# Fitting a minibinder to a DUF4399 protein

The starting design is a three-helix minibinder of 63 residues. It lays its second and third helices against the target, a DUF4399 domain-containing protein from Alphaproteobacteria.

Target sequence: MISRSAALILFLVTICPPGWSTARAEDHEAHAVPADVGAEAAAHLLVNPPLAGPLSRGLVIVAFRTENLKIVPIYGEAALQVTPRIGHLHVTVDDGPWHWLHASVEPIVIQGLPVGPHRILLELADANHKILDAQTVSFEIWAPR

Starting binder sequence: QVTISDRGWEEFRALIQRRFDGYVRAGNVDMARYYATVVRIVDEADPRDRGEIAQARLEAIAQ

The two are predicted to dock like this:
């Protein structure tokens, strides 16, 4: 008998989006129907630096989060009708050819990179693979200490 | 800073195995490969890194 409390998001829009409150049904008579359904907030990808301890040992672990998009492993044009919007990441290591889809909220994990500078490209995509946002993470792999 | 017991670490590994099995059944090759890599990392991770790894996962799940 476990009841799940709704998470109360105290994370205010304090990051100062330009004087803007989202999710208001403010759309005007210019549309025949209140258009809140069609006017989705922009999707964003937020990426952390690689975990420092693991990185020092050659293990790349990159946590991320998304806004206005739920990460799920469901694809295709028909899936564009799902609300709230769903999608996934496209991940590319060092400009390819190592590239894959990541459809989990869990961190990106990469091992076996050679010593030296590297970067990974994380692209936030909708269910039909249209890129909505992107971040590049740069780091260096050092020889074992 | 989150710390994790040996038993908690073993439970984490078991969860990753279940996720791997699920993606194999669904035919999602990329995610199956991801969780196979995570299993190897969990088995090989330096114990000093376990807390950081566990914390990153907890934060990811809470979003």
């Amino acid at each position: 008998m476990i009841s799940r409390s709704a998470a109360l998001i105290l994370f205010l829009v304090t990051i100062c989006p330009p004087g803007w409150s989202t999710a208001r049904a403010e759309d005007h008579e210019a549309h025949a129907v209140p258009a809140d359904v069609g006017a989705e907030a922009a999707a964003h990808l937020l990426v952390n630096p690689p975990l420092a301890g693991p990185l020092s040992r050659g293990l790349v672990i990159v946590a991320f989060r998304t806004e206005n998009l739920k990460i799920v492993p469901i694809y295709g044009e028909a899936a564009l009708q799902v609300t709230p919007r769903i999608g996934h990441l496209h991940v590319t290591v060092d400009d390819g050819p190592w590239h894959w889809l990541h459809a989990s909220v869990e961190p990106i994990v990469i091992q076996g990179l050679p010593v030296g500078p590297h970067r990974i490209l994380l692209e936030l995509a909708d269910a039909n693979h249209k890129i909505l946002d992107a971040q590049t993470v740069s780091f260096e792999i050092w020889a074992p200490r | 800073q989150v710390t994790i017991s040996d038993r908690g670490w073993e439970e984490f590994r078991a969860l990753i195995q279940r996720r791997f099995d699920g993606y194999v059944r669904a035919g999602n090759v990329d995610m199956a490969r991801y969780y196979a890599t995570v299993v190897r990392i969990v088995d090989e991770a330096d114990p000093r890194d376990r807390g950081e790894i566990a914390q990153a996962r907890l934060e990811a799940i809470a979003q």

Binder Arg19, Tyr34, Tyr35 and Arg57 gather around target Glu106. Binder Ile41 and Ile53 cover nonpolar target side chains, while binder Asp46 and Asp49 form salt bridges with the target's own Arg57.

Every structure and effect on binding described here comes from computation, not experiment. Each variant is compared with the template, the best design up to that point.

## The middle helix and its neighbors

Q: What does Tyr34Phe do to the starting design?

A: Predicted affinity is much lower, and no reliable pose emerges. Binder Tyr34 packs against target His102, Glu106, Pro107 and Val109 and hydrogen-bonds to the Pro107 backbone. Phenylalanine keeps the ring but lacks the hydroxyl, suggesting that this bond helps hold the binder in place.

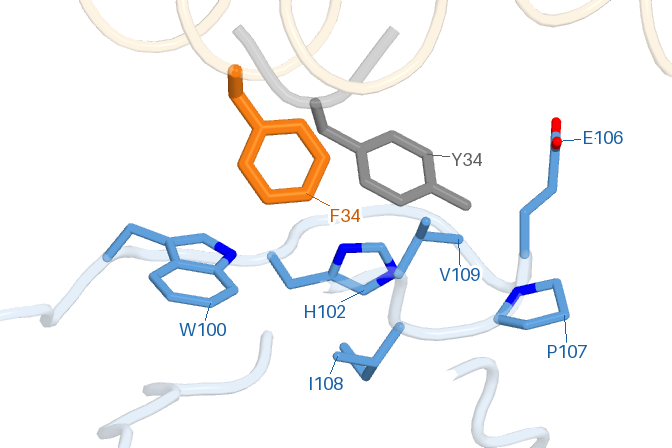
Tyr34Phe overlaid on the template pose near target His102, Glu106, Pro107 and Val109, with the old side chain gray, the new one orange and target residues blue. Each close-up shows one of several predicted models, with close polar atoms joined by dashes; only those that persist from model to model count as bonds in the text.

Q: How does Met31Ser/Thr37Gln/Ile53Ala fare?

A: It ranks far lower, and its placement is uncertain. In the template, binder Met31 rests on target Ala103 and Ser104, binder Ile53 on target Pro54 and Ile61, and binder Thr37 only grazes the surface. Shrinking two nonpolar side chains plausibly costs packing, though their shares cannot be separated.

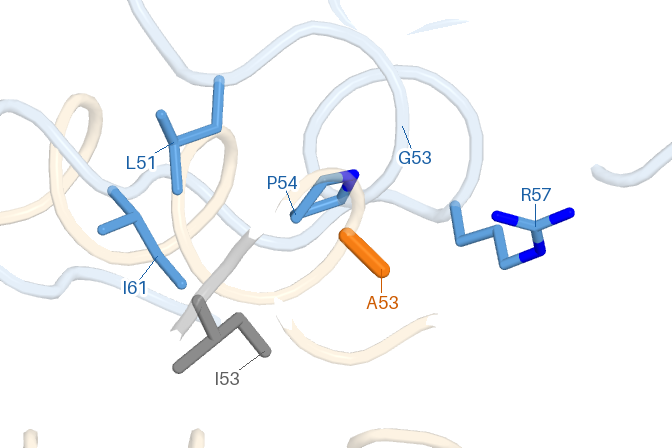
Ile53Ala overlaid on the template pose near target Pro54 and Ile61.

Q: What about Tyr34Val/Glu52Trp/Ile53Trp?

A: The predicted effect is strongly negative, with no dependable pose. Valine offers neither the ring nor the hydroxyl of binder Tyr34. The tryptophans may crowd the spot where binder Glu52 hydrogen-bonds to the backbone of target Ala52 and Gly53.

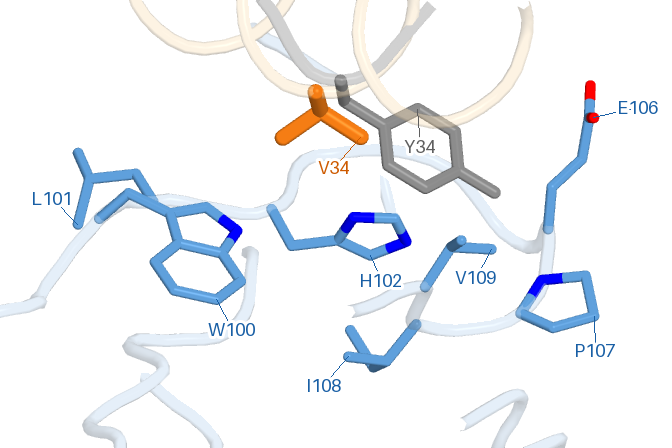
Tyr34Val overlaid on the template pose near target His102, Pro107 and Val109.

Q: What follows from Ile16Val/Tyr23Trp/Asp46Thr?

A: The set is computed to be very unfavorable, and the binder cannot be placed reliably. Binder Ile16 and Tyr23 have little or no target contact. Asp46 pairs with target Arg57, so losing its charge is a plausible cause.

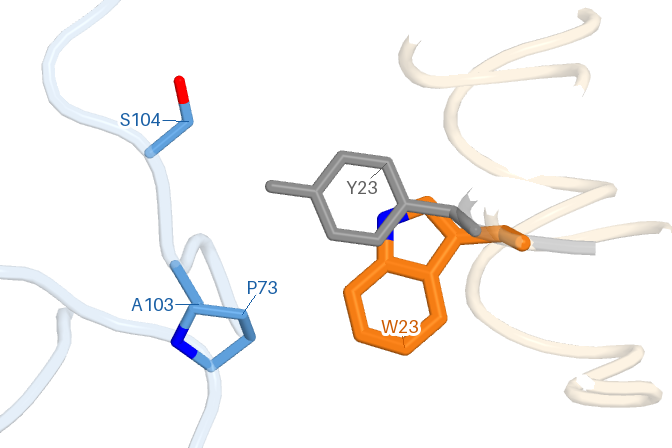
Tyr23Trp overlaid on the template pose near target Pro73, Ala103 and Ser104.

Q: How does the interface respond to Met31Trp/Tyr35Trp/Ala60Ser?

A: The variant ranks lower, and the pose shifts. Binder Trp31 just brushes target Trp98, Trp35 lies on target Val109, and Ser60 hydrogen-bonds to the backbone of target Phe64. These new contacts apparently do not repay the loss of the Tyr35 hydrogen bond and Arg19 salt bridge to target Glu106.

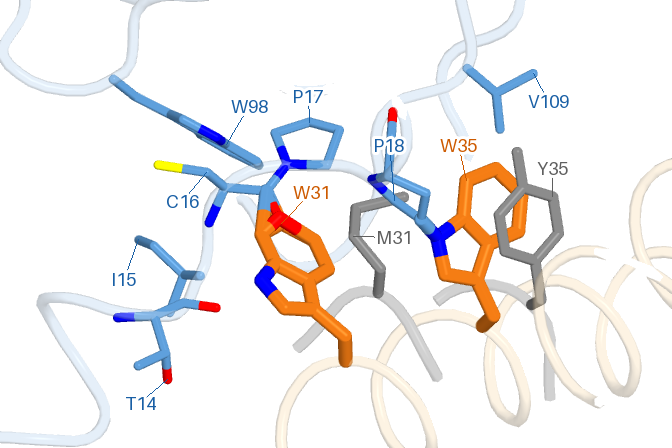
Met31Trp and Tyr35Trp near target Trp98 and Val109, with the old binder overlaid on the new pose.

## The binder's tail and the surroundings of target Glu106

Q: What comes of Gly27Glu/Ile61Leu/Gln63Arg?

A: It is predicted to boost binding and becomes the template. Binder Leu61 packs on target Glu106, where isoleucine made no steady contact, and Glu27 stays clear of the target. Binder Arg63 lies against target Arg65 despite their like charges, without glutamine's backbone hydrogen bond, and binder Asp49 and Arg57 lose some packing. Leucine's new contact may explain the gain, but it is not tested alone.

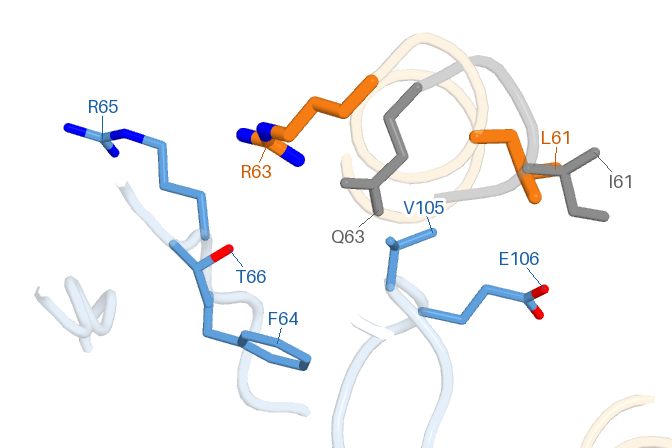
Gln63Arg and Ile61Leu near target Phe64, Arg65 and Glu106.

Q: How does Arg18Gln/Arg19Met/Leu61Arg compare?

A: Predicted affinity falls steeply, and no trustworthy pose is found. Binder Arg18 has no steady partner, but Arg19 and Leu61 both meet target Glu106. Methionine cannot keep the salt bridge, and an arginine at 61 does not appear to make up for it.

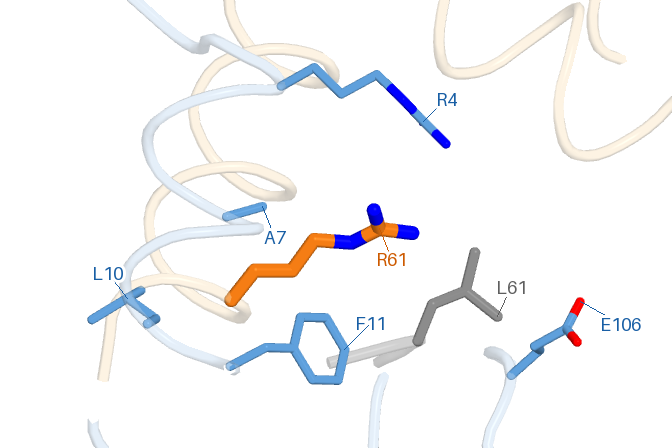
Leu61Arg overlaid on the template pose near target Leu10, Phe11 and Glu106.

Q: What is the effect of Ile41Ala/Asp49Phe/Ala60Gly?

A: It is computed to be highly unfavorable, leaving the pose unresolved. Binder Ile41 covers target Leu59, Val109 and Gln111, which alanine is probably too short to do. Phenylalanine cannot replace the salt bridge from binder Asp49 to target Arg57, and glycine may loosen the third helix.

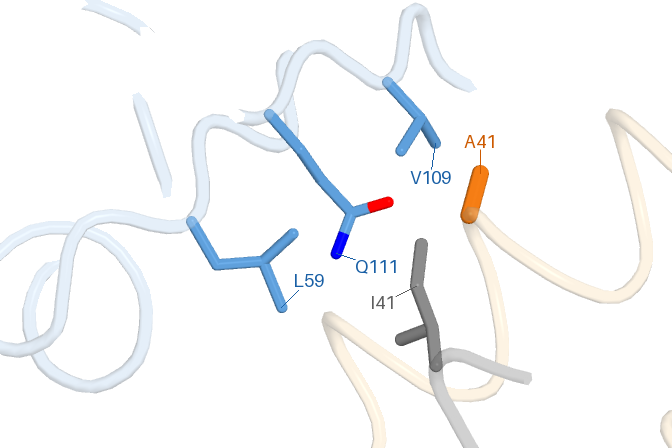
Ile41Ala overlaid on the template pose near target Leu59, Val109 and Gln111.

Q: What happens with Tyr35Phe alone?

A: It is predicted to diminish binding sharply. The ring still packs on target Glu106, but the hydrogen bond is gone. Since only a hydroxyl differs, the likely lesson is that this carboxylate needs a hydrogen-bond donor here.

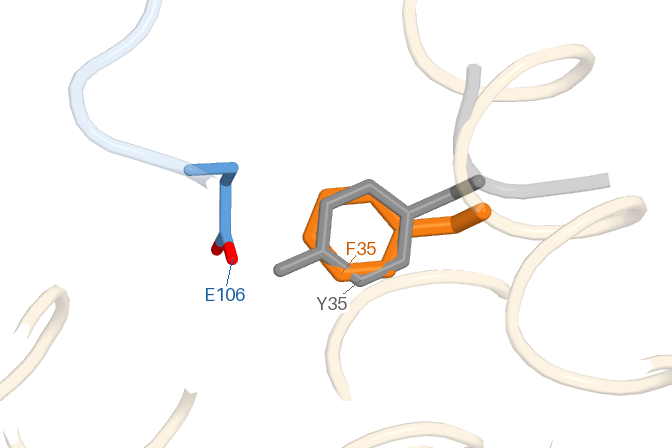
Tyr35Phe beside target Glu106.

Q: Where does Glu52Ile/Arg57Glu/Arg63Met rank?

A: It ranks far lower, without a credible pose. Binder Arg57 forms a salt bridge with target Glu106, whereas a glutamate would be expected to repel it. Isoleucine also lacks the polar group with which binder Glu52 probably holds the target backbone. The part played by Met63 is unknown.

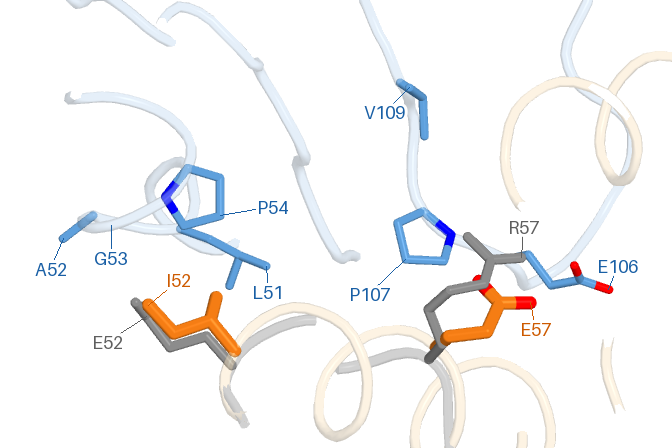
Glu52Ile and Arg57Glu overlaid on the template pose near target Ala52, Gly53 and Glu106.

Q: And Met31Ala/Ala60Ile/Ala62Phe?

A: The predicted effect is heavily negative, and the docking is uncertain. Binder Met31 touches target Ser104, Ala60 skims target Val105, Glu106 and Pro107, and Ala62 has no steady contact. Lost reach at 31 or crowding at 60 could be responsible.

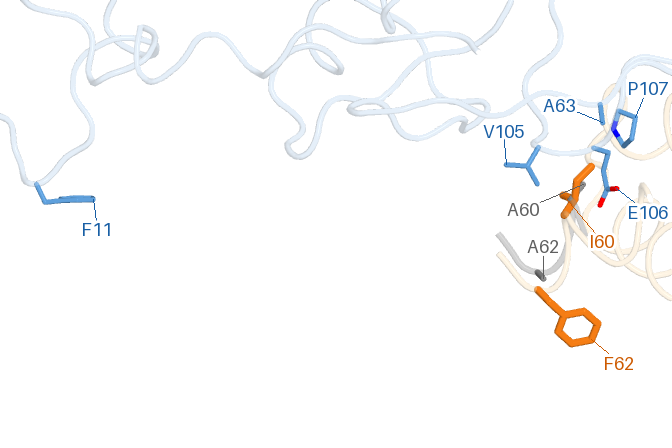
Ala60Ile and Ala62Phe near target Ala63, Val105, Glu106 and Pro107.

Q: What does Thr3Ser/Leu15Ile/Leu61Glu bring?

A: Predicted affinity is far lower, and the binder adopts a different pose. Binder Ile15 now packs on target Glu106, while Glu61 loses leucine's contact and Ser3 stays off the interface. Repulsion between the two glutamates may drive the rearrangement.

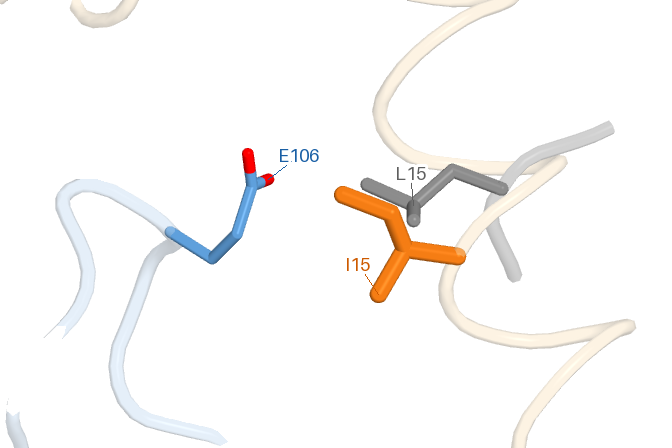
Leu15Ile beside target Glu106, with the old binder overlaid on the new pose.

## The first helix and adjoining loop

Q: How does Gln17Arg/Gly22Ala/Asn28Asp turn out?

A: It is computed to be favorable, and all three changes carry forward. None of these binder positions steadily touches the target before or after, so contacts do not explain the result. Alanine suits a helix better than glycine and may steady the fold.

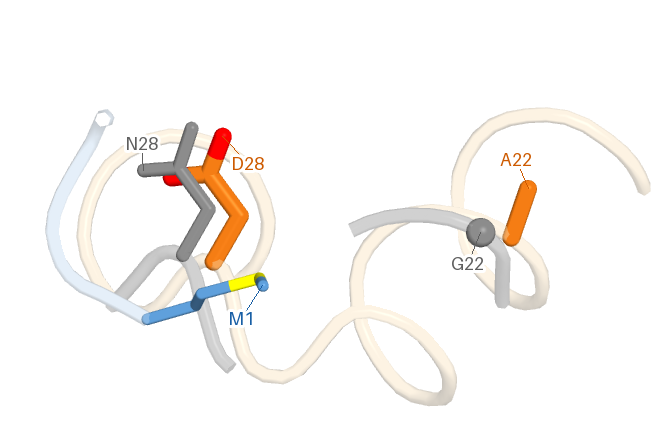
Asn28Asp and Gly22Ala, shown with target Met1.

## The third helix and the interface edges

Q: What does Leu61Asp do by itself?

A: It ranks much lower, even though binder Tyr34 gains packing on target Val109. A nonpolar contact with target Glu106 gives way to a negative charge beside it. Together with the Glu61 variant, this suggests that acids are poorly tolerated here.

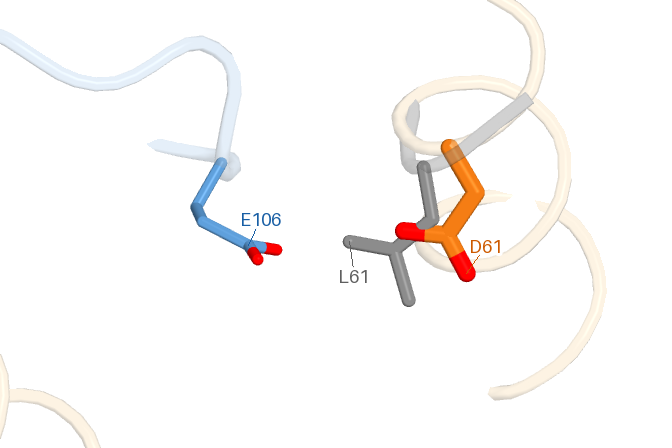
Leu61Asp beside target Glu106.

Q: What about Arg57Trp in the binder?

A: The predicted effect is positive, making this the new template. The salt bridge to target Glu106 disappears, and binder Tyr34 loses its contact with target His102, but tryptophan spreads over target Ile61, Glu106, Pro107 and Val109. Covering this largely nonpolar patch seems worth more than the ion pair, perhaps because binder Arg19 and Tyr35 still satisfy Glu106.

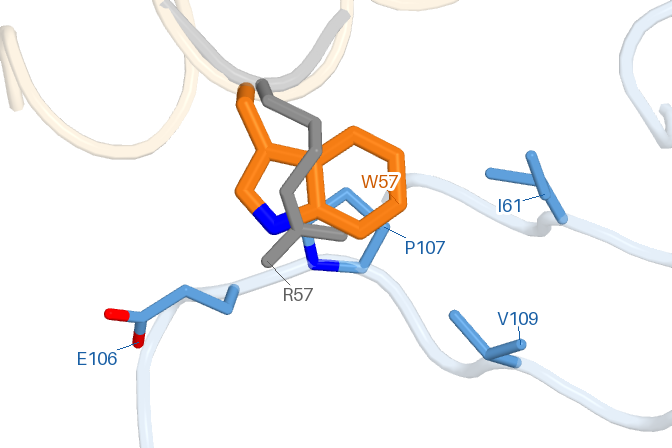
Arg57Trp among target Ile61, Glu106, Pro107 and Val109.

Q: How does Arg33Trp/Asp46Pro/Ile53Arg perform?

A: It is predicted to diminish binding greatly, and no firm pose results. Binder Arg33 has no steady contact, but proline removes the Asp46 salt bridge to target Arg57. Replacing binder Ile53, which rests on target Pro54, may also push a charge into nonpolar surroundings.

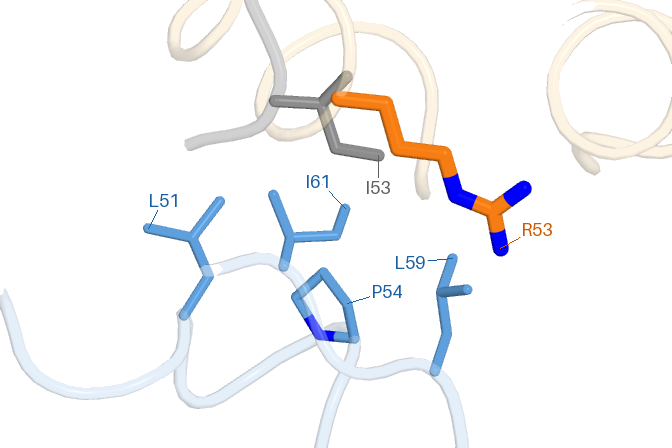
Ile53Arg overlaid on the template pose near target Leu51, Pro54, Leu59 and Ile61.

Q: What results from Asp30Asn/Arg33Lys/Ala60Glu?

A: Predicted affinity is lower. Binder positions 30 and 33 remain off the interface, while Glu60 packs on target Pro107. Binder Ala56 loses contact with target Leu51, as does binder Trp57 with target Glu106, hinting that the larger, charged side chain unsettles the third helix.

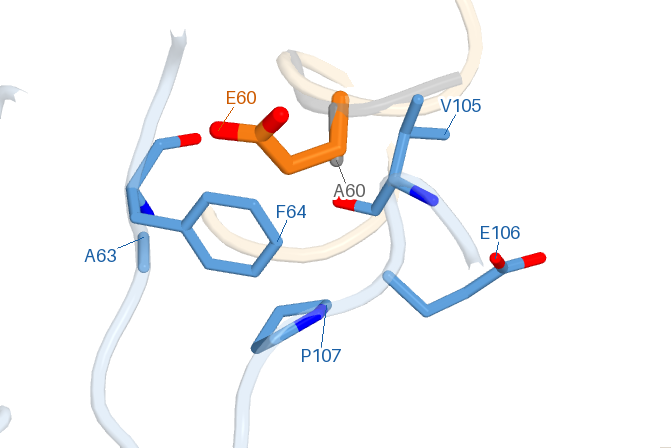
Ala60Glu near target Val105, Glu106 and Pro107.

Q: How does Tyr35Lys/Thr37Asp/Glu52Ile fare?

A: It is computed to be very unfavorable, and the pose shifts. Binder Lys35 fails to engage target Glu106 despite its opposite charge, and Asp37 makes no steady contact. Binder Ile52 packs on target Leu51 and Pro54 but gives up the backbone hydrogen bonds, and the Asp46 salt bridge is lost. Extra packing by binder Met31 and Tyr34 apparently cannot compensate.

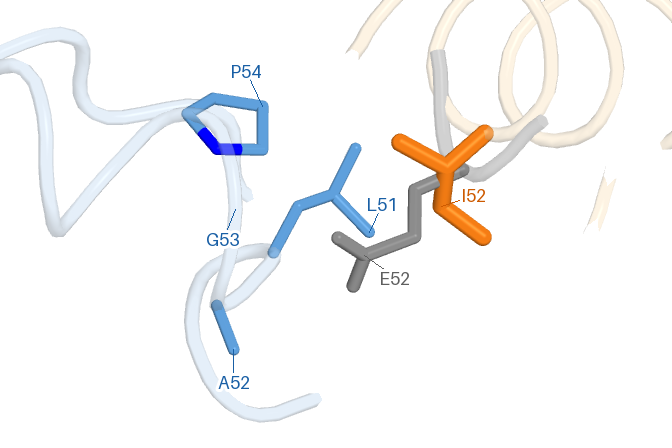
Glu52Ile near target Leu51, Ala52, Gly53 and Pro54.

## What this target wants

The best design carries Gln17Arg/Gly22Ala/Gly27Glu/Asn28Asp/Arg57Trp/Ile61Leu/Gln63Arg. It ranks far higher than the start, with a confidently predicted interface.

Final binder sequence: QVTISDRGWEEFRALIRRRFDAYVRAEDVDMARYYATVVRIVDEADPRDRGEIAQAWLEALAR

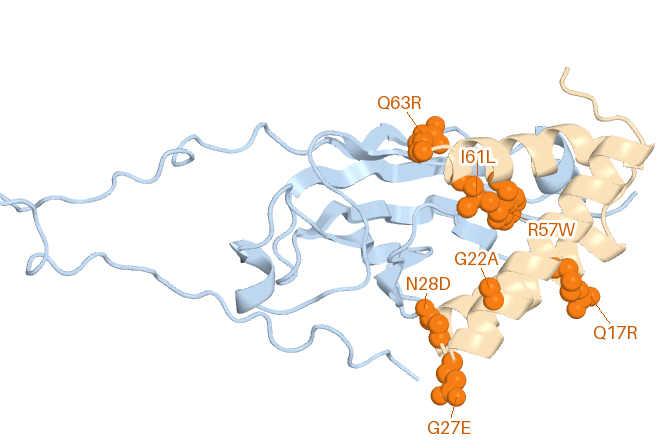
The final complex, with the target pale blue, the binder pale orange and side chains that differ from the start as orange spheres.

The predictions favor a binder built around target Glu106 and Pro107. Single changes give the clearest guidance: tyrosines with their hydroxyls at binder positions 34 and 35, a broad aromatic ring at 57, and leucine over aspartate at 61.

Combined changes give weaker support for the rest. They favor keeping binder Arg19 paired with target Glu106, binder Asp46 and Asp49 paired with target Arg57, and binder Glu52 bonded to the backbone of target Ala52 and Gly53. They also favor nonpolar packing from binder Met31, Ile41 and Ile53, and alanine at 60.

The predictions argue against placing acids near target Glu106, shrinking the nonpolar contacts, or trading the tyrosines' hydrogen bonds for packing alone.